Interviewer: The target is the putative monooxygenase YcnE from Bacillus: MIVLQAYIKVKPEKREEFLSEAQSLVQHSRAEEGNAQYDLFEKVGEENTFVMLEKWKDEAAMKFHNETAHFQGFVAKGKELLSAPLDVVRTELSE

The starting binder is an antibody Fv: VH: QITLKESGPTLVKPTQTLTLTCTFSGFSKSTTNVDVSWIRQPPGKALEWLASIWFDILDLYNPSLKSRLTVTKDTSKNQVVLTMTNMDPVDTATYYCARIDLFGLGYWGQGTLVTVSS VL: DIQMTQSPSSLSTSVGDRVTITCRASQDISDFLAWYQQKPGKAPKLLIYDASTLASGVASRFSGSGSGTDFTFTISSLQPEDVATYFCQQDYSLHITFGQGTKLEIK

Backbone model:
Amino acid sequence: MIVLQAYIKVKPEKREEFLSEAQSLVQHSRAEEGNAQYDLFEKVGEENTFVMLEKWKDEAAMKFHNETAHFQGFVAKGKELLSAPLDVVRTELSE
Amino acid sequence: QITLKESGPTLVKPTQTLTLTCTFSGFSKSTTNVDVSWIRQPPGKALEWLASIWFDILDLYNPSLKSRLTVTKDTSKNQVVLTMTNMDPVDTATYYCARIDLFGLGYWGQGTLVTVSS
Amino acid sequence: DIQMTQSPSSLSTSVGDRVTITCRASQDISDFLAWYQQKPGKAPKLLIYDASTLASGVASRFSGSGSGTDFTFTISSLQPEDVATYFCQQDYSLHITFGQGTKLEIK
């Protein structure tokens, strides 16, 4: 089991576009067979700071996700939507 | 002081696999991601992007070369490894690794010349 | 992929002259364009990002402008140490691409 925590800082003027793109990303990512969790959270008290919490069955499931149009399309918009580069923390669970 | 350095063989034979290692240092502990691109430049010619690895997990490749390229990252060693299969004399170039972010390629290694000949 | 067309391919001019190099993208790339200087035998050096923003430590004689598809790089007064090849690069796409380069020489 692979857990990813993707920390996301969004340009204030791009908030609504980001939320729309993120909803689509969440919907399509949850439909992938290897996905166990894909949830977007916003930090209380710090508007436009988010974390995507992801769980993938194994390395192959995560690599499949990285090649999908919905993931690559979202990352490509990062220059337009985000105020800082994504910060991704990876954790492997032995079970 | 941020540095990147390419290492690997400087001479390979046609059909062999090239393995190059990019070692990076001088980043603070608070810098959690060092995203790396591999770029090559044949002597006297334009720069050609080969591959990037973003966020330790997203590997992207030049479409014309994708079947020959693999990029991986070992964060514990501060290393990114490029593998290029089936080398040919036309692949003779200086190979660079560089840090990539939203502002472009701000930090480059010195480059390593790889010659492919019989 | 996004093609970057750079002109001129070479330029020879005098110390103190104003230098202008252009770059055209095959599609709208907003302002996501960088300019690099490469001296012989050296790695490229980032001069300008986001079309017009000077990178840290870069001399103020260098400037960039443009958005969309047409971009301009300018050296306001050419210095001897500015002899190099200059490249544009788009980072609108994660599949980054470079212009062919402009070789700048002093007469």
């Amino acid at each position: 089991m692979i857990v990813l925590q993707a920390y996301i800082k969004v340009k204030p003027e791009k908030r609504e576009e980001f939320l729309s793109e993120a909803q689509s990303l969440v919907q399509h990512s949850r439909a992938e067979e290897g996905n166990a969790q894909y949830d977007l959270f916003e930090k209380v008290g710090e508007e436009n700071t988010f974390v995507m919490l992801e769980k993938w069955k194994d390395e192959a499931a995560m690599k499949f996700h990285n090649e999908t149009a919905h993931f690559q399309g979202f990352v490509a918009k990062g220059k337009e939507l985000l105020s800082a580069p994504l910060d991704v923390v990876r954790t492997e669970l032995s079970e | 002081q941020i540095t990147l350095k390419e290492s690997g063989p400087t001479l390979v034979k046609p059909t062999q696999t090239l393995t190059l290692t990019c070692t990076f240092s001088g980043f603070s502990k608070s810098t959690t991601n060092v995203d790396v691109s591999w770029i090559r430049q044949p002597p006297g010619k334009a720069l050609e992007w080969l591959a990037s690895i973003w966020f330790d997990i997203l590997d992207l490749y030049n479409p014309s070369l994708k079947s020959r390229l693999t990029v991986t990252k070992d964060t514990s060693k501060n290393q990114v490894v490029l593998t290029m299969t089936n080398m040919d004399p036309v692949d003779t170039a200086t190979y660079y690794c560089a840090r990539i972010d939203l502002f472009g390629l701000g930090y480059w290694g010195q480059g390593t010349l790889v010659t492919v000949s019989s | 992929d996004i093609q970057m067309t750079q002109s001129p391919s070479s330029l020879s001019t005098s110390v103190g002259d104003r230098v202008t190099i252009t770059c055209r993208a095959s599609q709208d790339i907003s302002d996501f364009l960088a300019w690099y200087q490469q001296k012989p035998g050296k790695a490229p050096k980032l001069l300008i990002y986001d079309a017009s923003t000077l990178a840290s430590g870069v001399a103020s004689r260098f400037s960039g402008s443009g958005s969309g598809t047409d971009f301009t790089f300018t050296i306001s007064s050419l210095q001897p140490e500015d002899v190099a090849t200059y490249f544009c690069q788009q980072d609108y796409s994660l599949h980054i691409t470079f212009g062919q380069g402009t070789k700048l020489e002093i007469k």

Where do they meet?

Designer: Along a helical stretch including N66, F71, V75 and K79, the loop around P85, and strand residues L4, D87 and V88. Target residues have no prefix; H: and L: mark the binder's heavy and light chains, each numbered sequentially. Every structure and effect on binding here is computed, not measured.

Interviewer: Each step is compared with the baseline, the best design so far. What do H:D56M and L:D91T do?

Designer: They are predicted to weaken binding. H:D56 has no steady target contact, while L:D91 in CDR-L3 forms a salt bridge with K79. Threonine lacks that charge, but the variant cannot be placed reliably, so the cause stays open.

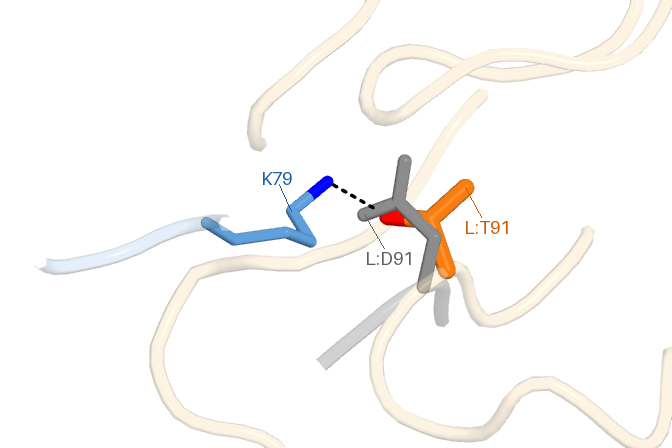
L:D91T beside K79, with the old side chain gray, the new one orange and target residues blue. Only one of the repeated predictions is pictured each time, with dashes for its possible hydrogen bonds; some don't hold up in repeat predictions, and the text doesn't count them.

Interviewer: And H:F55P with H:I57D, in CDR-H2?

Designer: That variant is expected to be a weaker binder. H:F55 rests on L86 and V88, and H:I57 on L4 and M62. No trustworthy pose emerges afterward; losing two large hydrophobic side chains plausibly undermines this patch.

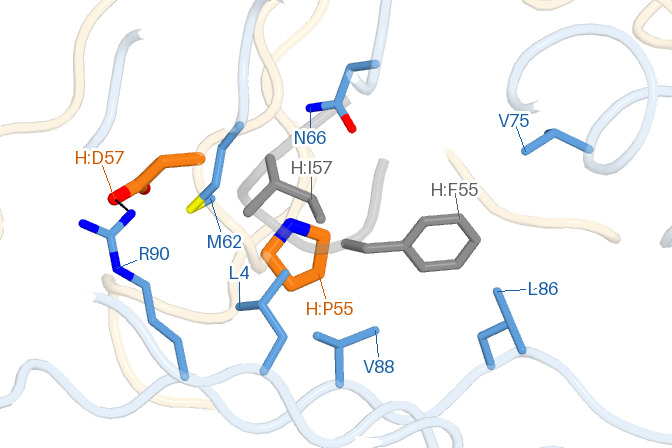
H:F55P and H:I57D near L4, M62, N66, L86 and V88.

Interviewer: What about H:G104D with L:Y92K?

Designer: Together they are predicted to strengthen binding greatly, and both enter the baseline. L:Y92 only grazes A76 and E80, whereas lysine forms a salt bridge with E80. H:104 in CDR-H3 has no steady contact either way, though neighboring H:F103 gains packing against L82, S83 and A84. Charge pairing probably helps, but neither substitution is isolated.

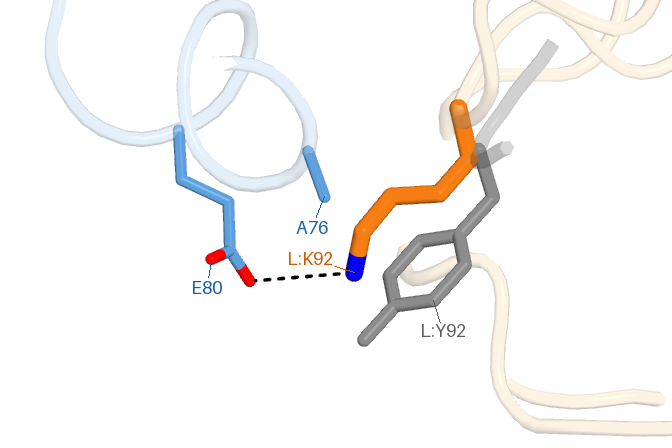
L:Y92K beside A76 and E80.

Interviewer: H:F55Y with H:D101M?

Designer: Predicted binding is essentially unchanged, so the baseline stays. Tyrosine keeps the packing on L86, reaches V88 and hydrogen-bonds to the L86 backbone. Methionine loses a faint touch on P85, and hydrogen bonds to D87 and K79 disappear elsewhere, perhaps cancelling the gain.

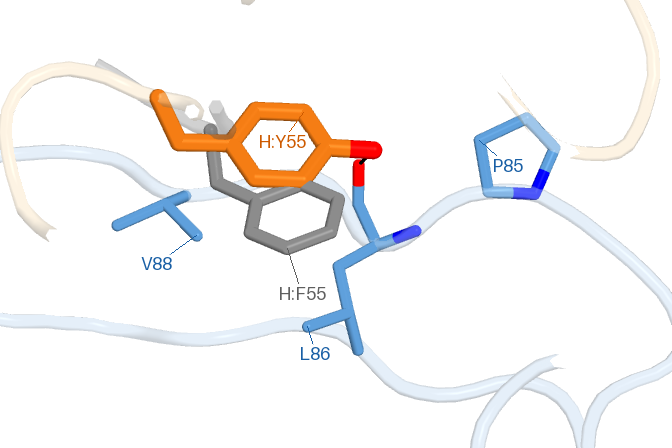
H:F55Y near P85, L86 and V88.

Interviewer: How do H:N33L and L:D50E fare?

Designer: They are predicted to weaken binding. In CDR-H1, leucine cannot reproduce the hydrogen bond from H:N33 to the V88 backbone. In CDR-L2, glutamate keeps the charge yet loses the salt bridge to K79, suggesting that length matters there.

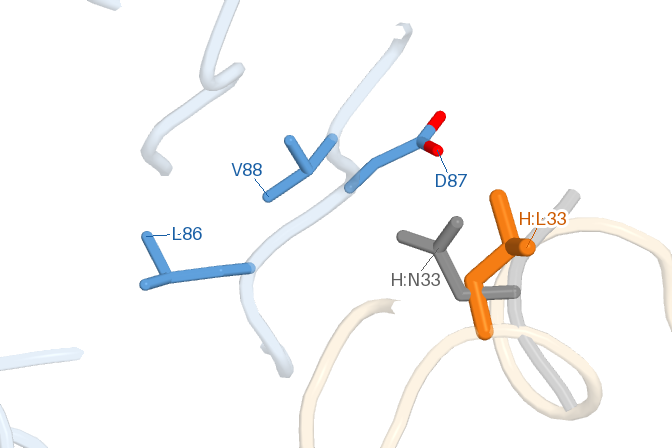
H:N33L near L86, D87 and V88.

Interviewer: H:S30N and H:T32H, both in CDR-H1?

Designer: Binding is expected to stay about level, and neither is kept. H:30 still just brushes D87. Histidine retains hydrogen bonding to D87 and adds a backbone bond and packing on V89, but H:D59 loses its salt bridge to K63.

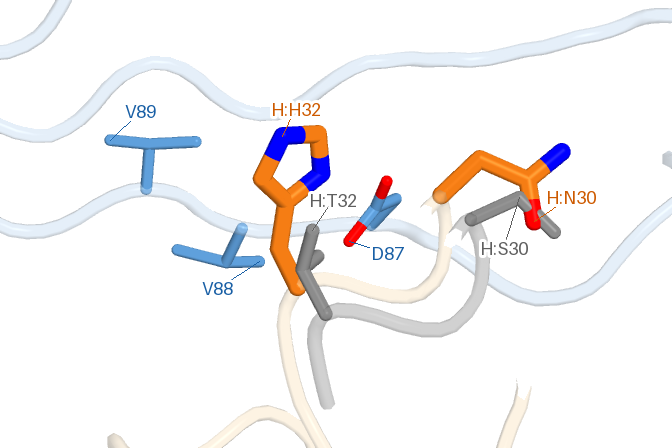
H:S30N and H:T32H near D87, V88 and V89.

Interviewer: What follows from H:F55V with L:F32W?

Designer: This is expected to be a much weaker binder. Valine gives up L86 and scarcely reaches V88, while tryptophan in CDR-L1 lies against K79 and E80 as phenylalanine does. The missing H:55 ring is the likelier cause, though either could contribute.

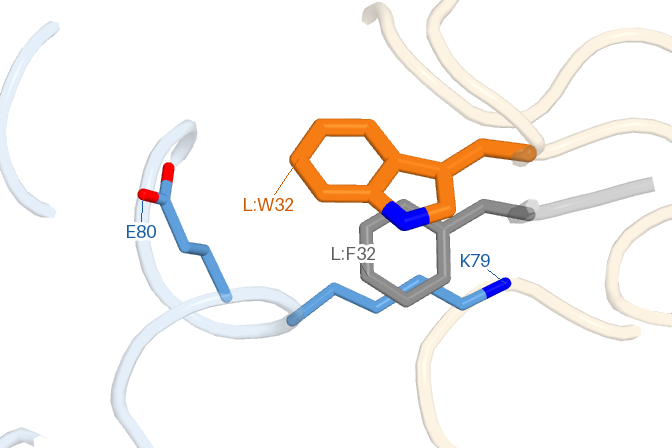
L:F32W beside K79 and E80.

Interviewer: H:F103Y with L:F32K?

Designer: No real change in binding is predicted, so the baseline holds. Of the contacts from L82 through P85, tyrosine keeps only P85, and lysine merely skims E80. H:F55 gains V75 and V88, which may compensate.

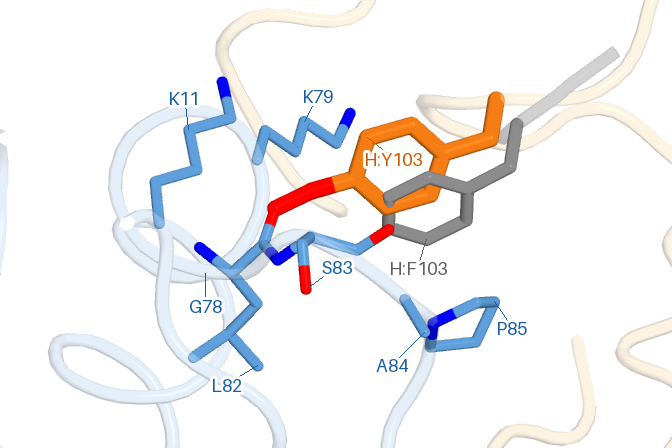
H:F103Y near K79, L82, S83, A84 and P85.

Interviewer: And H:N33K with H:D101L?

Designer: This step is predicted to weaken binding. Lysine, like leucine earlier, loses the H:33 hydrogen bond to V88, and H:L101 makes no steady contact. A short polar side chain seems better suited to H:33.

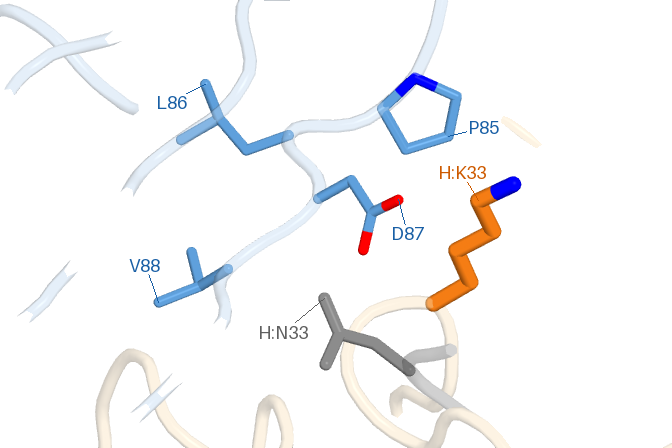
H:N33K near P85, L86, D87 and V88.

Interviewer: What about L:D91Y and L:K92V?

Designer: A weaker binder is expected. Salt bridges to K79 and E80 give way to glancing contacts with K79 and A76. Removing both charges probably leaves this charged part of the helix poorly matched.

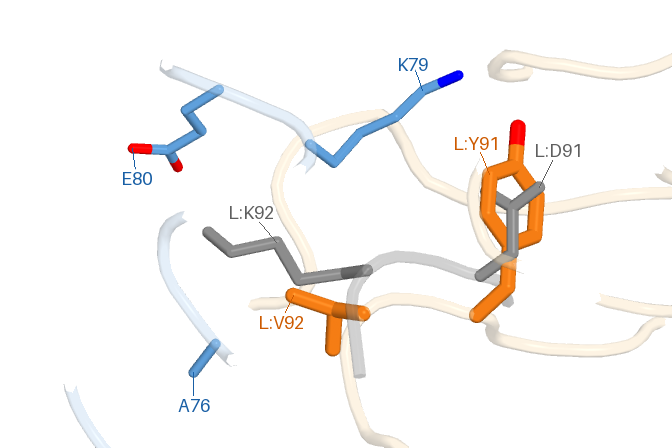
L:D91Y and L:K92V near A76, K79 and E80.

Interviewer: H:D59E alone?

Designer: It is predicted to strengthen binding and joins the baseline. Either acid pairs with K63, but with glutamate H:F55 gains V75 and V88 and H:I57 gains M62, while CDR-H3 sheds some packing. The extra methylene may let CDR-H2 settle better while holding the salt bridge.

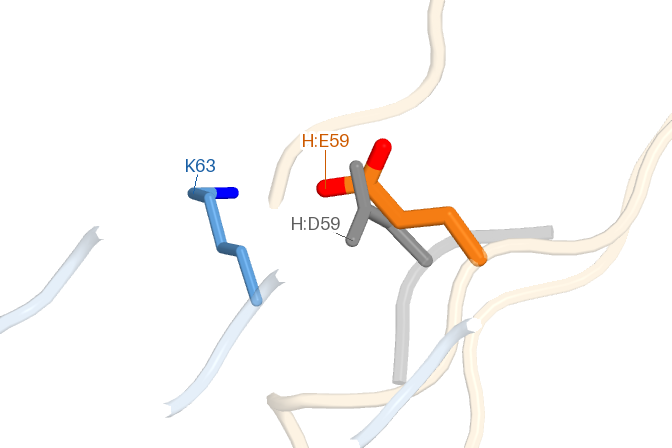
H:D59E beside K63.

Interviewer: H:I57D with L:F32L?

Designer: The pair is predicted to weaken binding sharply. Aspartate loses isoleucine's packing on L4 and M62 and its backbone hydrogen bond to N66, whereas L:L32 still meets K79 and E80. A charge is probably costly in that nonpolar spot.

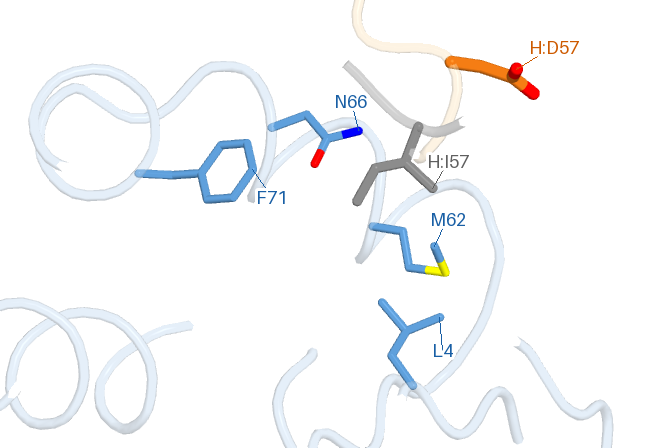
H:I57D near L4, M62, N66 and F71.

Interviewer: And L:F32L with H:W54L?

Designer: That is expected to be a stronger binder, and it becomes the baseline. H:54 in CDR-H2 has no steady contact before or after. L:L32 keeps E80 but leaves K79, which H:L102 picks up. These contacts do not clearly explain the gain, but the result points to H:I57D as the previous step's problem.

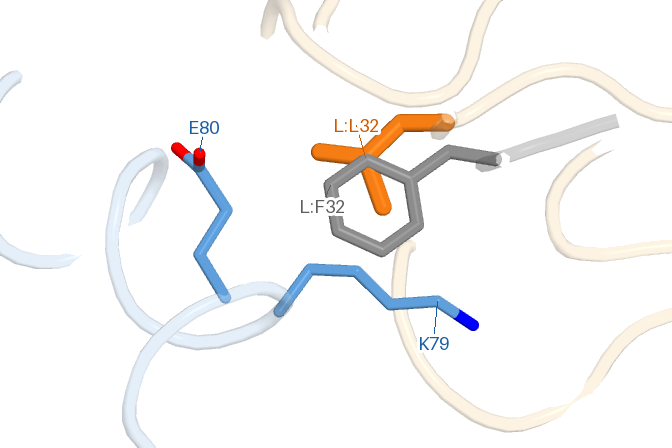
L:F32L beside K79 and E80.

Interviewer: What does H:L58V do?

Designer: It leaves predicted binding about the same, so leucine stays. Valine holds N66 and F71 but loses V75, while H:I57 gains L4. A smaller hydrophobic residue appears tolerable here.

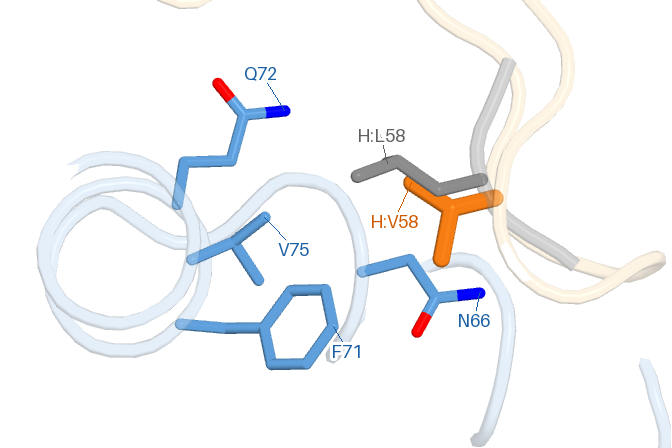
H:L58V near N66, F71, Q72 and V75.

Interviewer: H:D101Y with L:D91T?

Designer: These substitutions are predicted to strengthen binding, and both carry forward. Tyrosine lies against P85, where aspartate has no steady contact, and H:L102 gains A84 and P85 as H:F103 leaves that loop. Threonine surrenders the salt bridge to K79. Aromatic rings often pack well on proline, which may outweigh that loss.

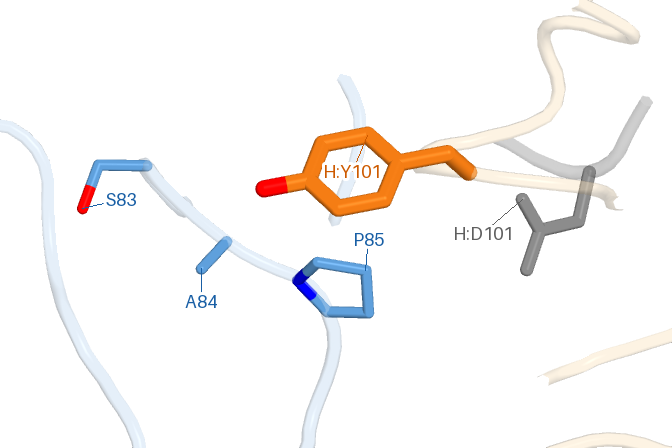
H:D101Y near S83, A84 and P85, with the old binder laid onto the new pose.

Interviewer: H:D35M with L:L32H?

Designer: A far weaker binder is expected. Histidine adds a hydrogen bond to E80, but methionine in CDR-H1 loses a slight touch on P85, H:Y101 leaves P85, and H:L102 loses A84 and its backbone bond to K79. A disturbed CDR-H3 may be responsible, through either substitution.

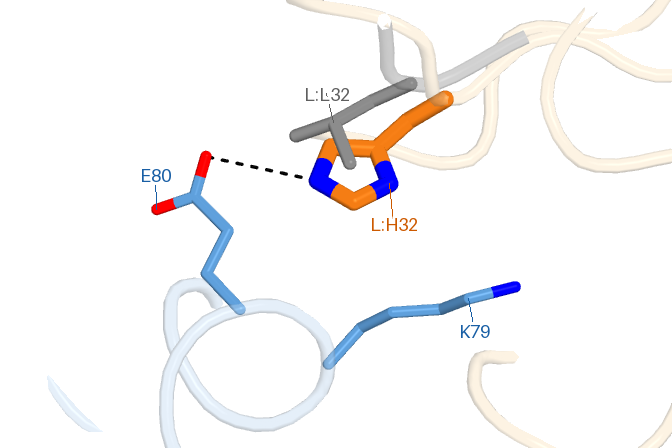
L:L32H beside K79 and E80.

Interviewer: And H:L58K?

Designer: It is predicted to weaken binding severely. Leucine sits against N66, F71 and V75, while the lysine variant has no dependable pose. Since valine is tolerated, burying a charge is the likely trouble.

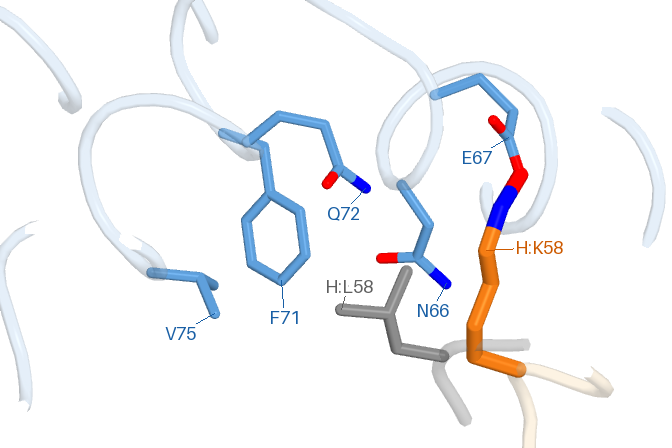
H:L58K near N66, E67, F71, Q72 and V75.

Interviewer: Which design is best overall?

Designer: The one carrying H:W54L, H:D59E, H:D101Y, H:G104D, L:F32L, L:D91T and L:Y92K. Its interface is confidently modelled, and it is expected to be a far stronger binder than the start: VH: QITLKESGPTLVKPTQTLTLTCTFSGFSKSTTNVDVSWIRQPPGKALEWLASILFDILELYNPSLKSRLTVTKDTSKNQVVLTMTNMDPVDTATYYCARIYLFDLGYWGQGTLVTVSS VL: DIQMTQSPSSLSTSVGDRVTITCRASQDISDLLAWYQQKPGKAPKLLIYDASTLASGVASRFSGSGSGTDFTFTISSLQPEDVATYFCQQTKSLHITFGQGTKLEIK

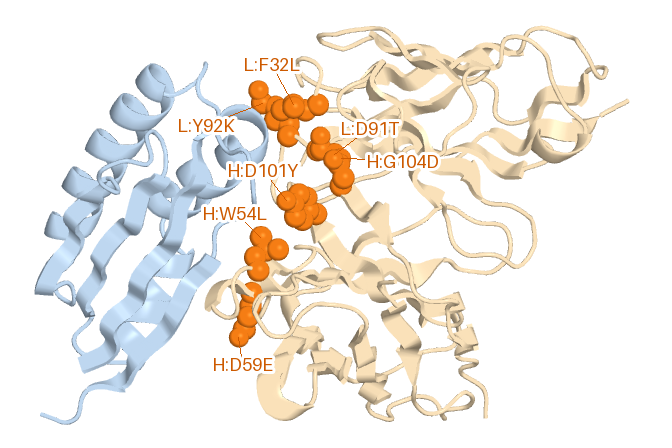
The final complex, with the target pale blue, the binder pale orange and side chains that differ from the start as orange spheres.

Interviewer: So what does this target want from a binder?

Designer: The predictions favor a hydrophobic CDR-H2: an aromatic ring at H:55 against V75, L86 and V88, isoleucine at H:57, and leucine or valine at H:58 against F71. In CDR-H3, they favor H:Y101 and H:L102 over P85, with H:F103 joining L:L94 on V75 and A76.

Around that core, they favor glutamate at H:59 for K63, asparagine at H:33 for hydrogen bonding to the strand, and acids near K79. L:D50 and H:D104 supply those acids in the final model, which may be why L:D91 is dispensable. L:L32 lies against K79 and E80. L:K92 arrives with a large predicted gain, although its salt bridge to E80 is not among the final contacts.

They disfavor charge at H:57 or H:58, losing the H:55 ring, bulkier residues at H:33, removing the L:91 and L:92 charges together, and combining H:D35M with L:L32H. Only H:58 and H:59 are varied alone, so the other preferences remain inferences from paired substitutions and modelled contacts.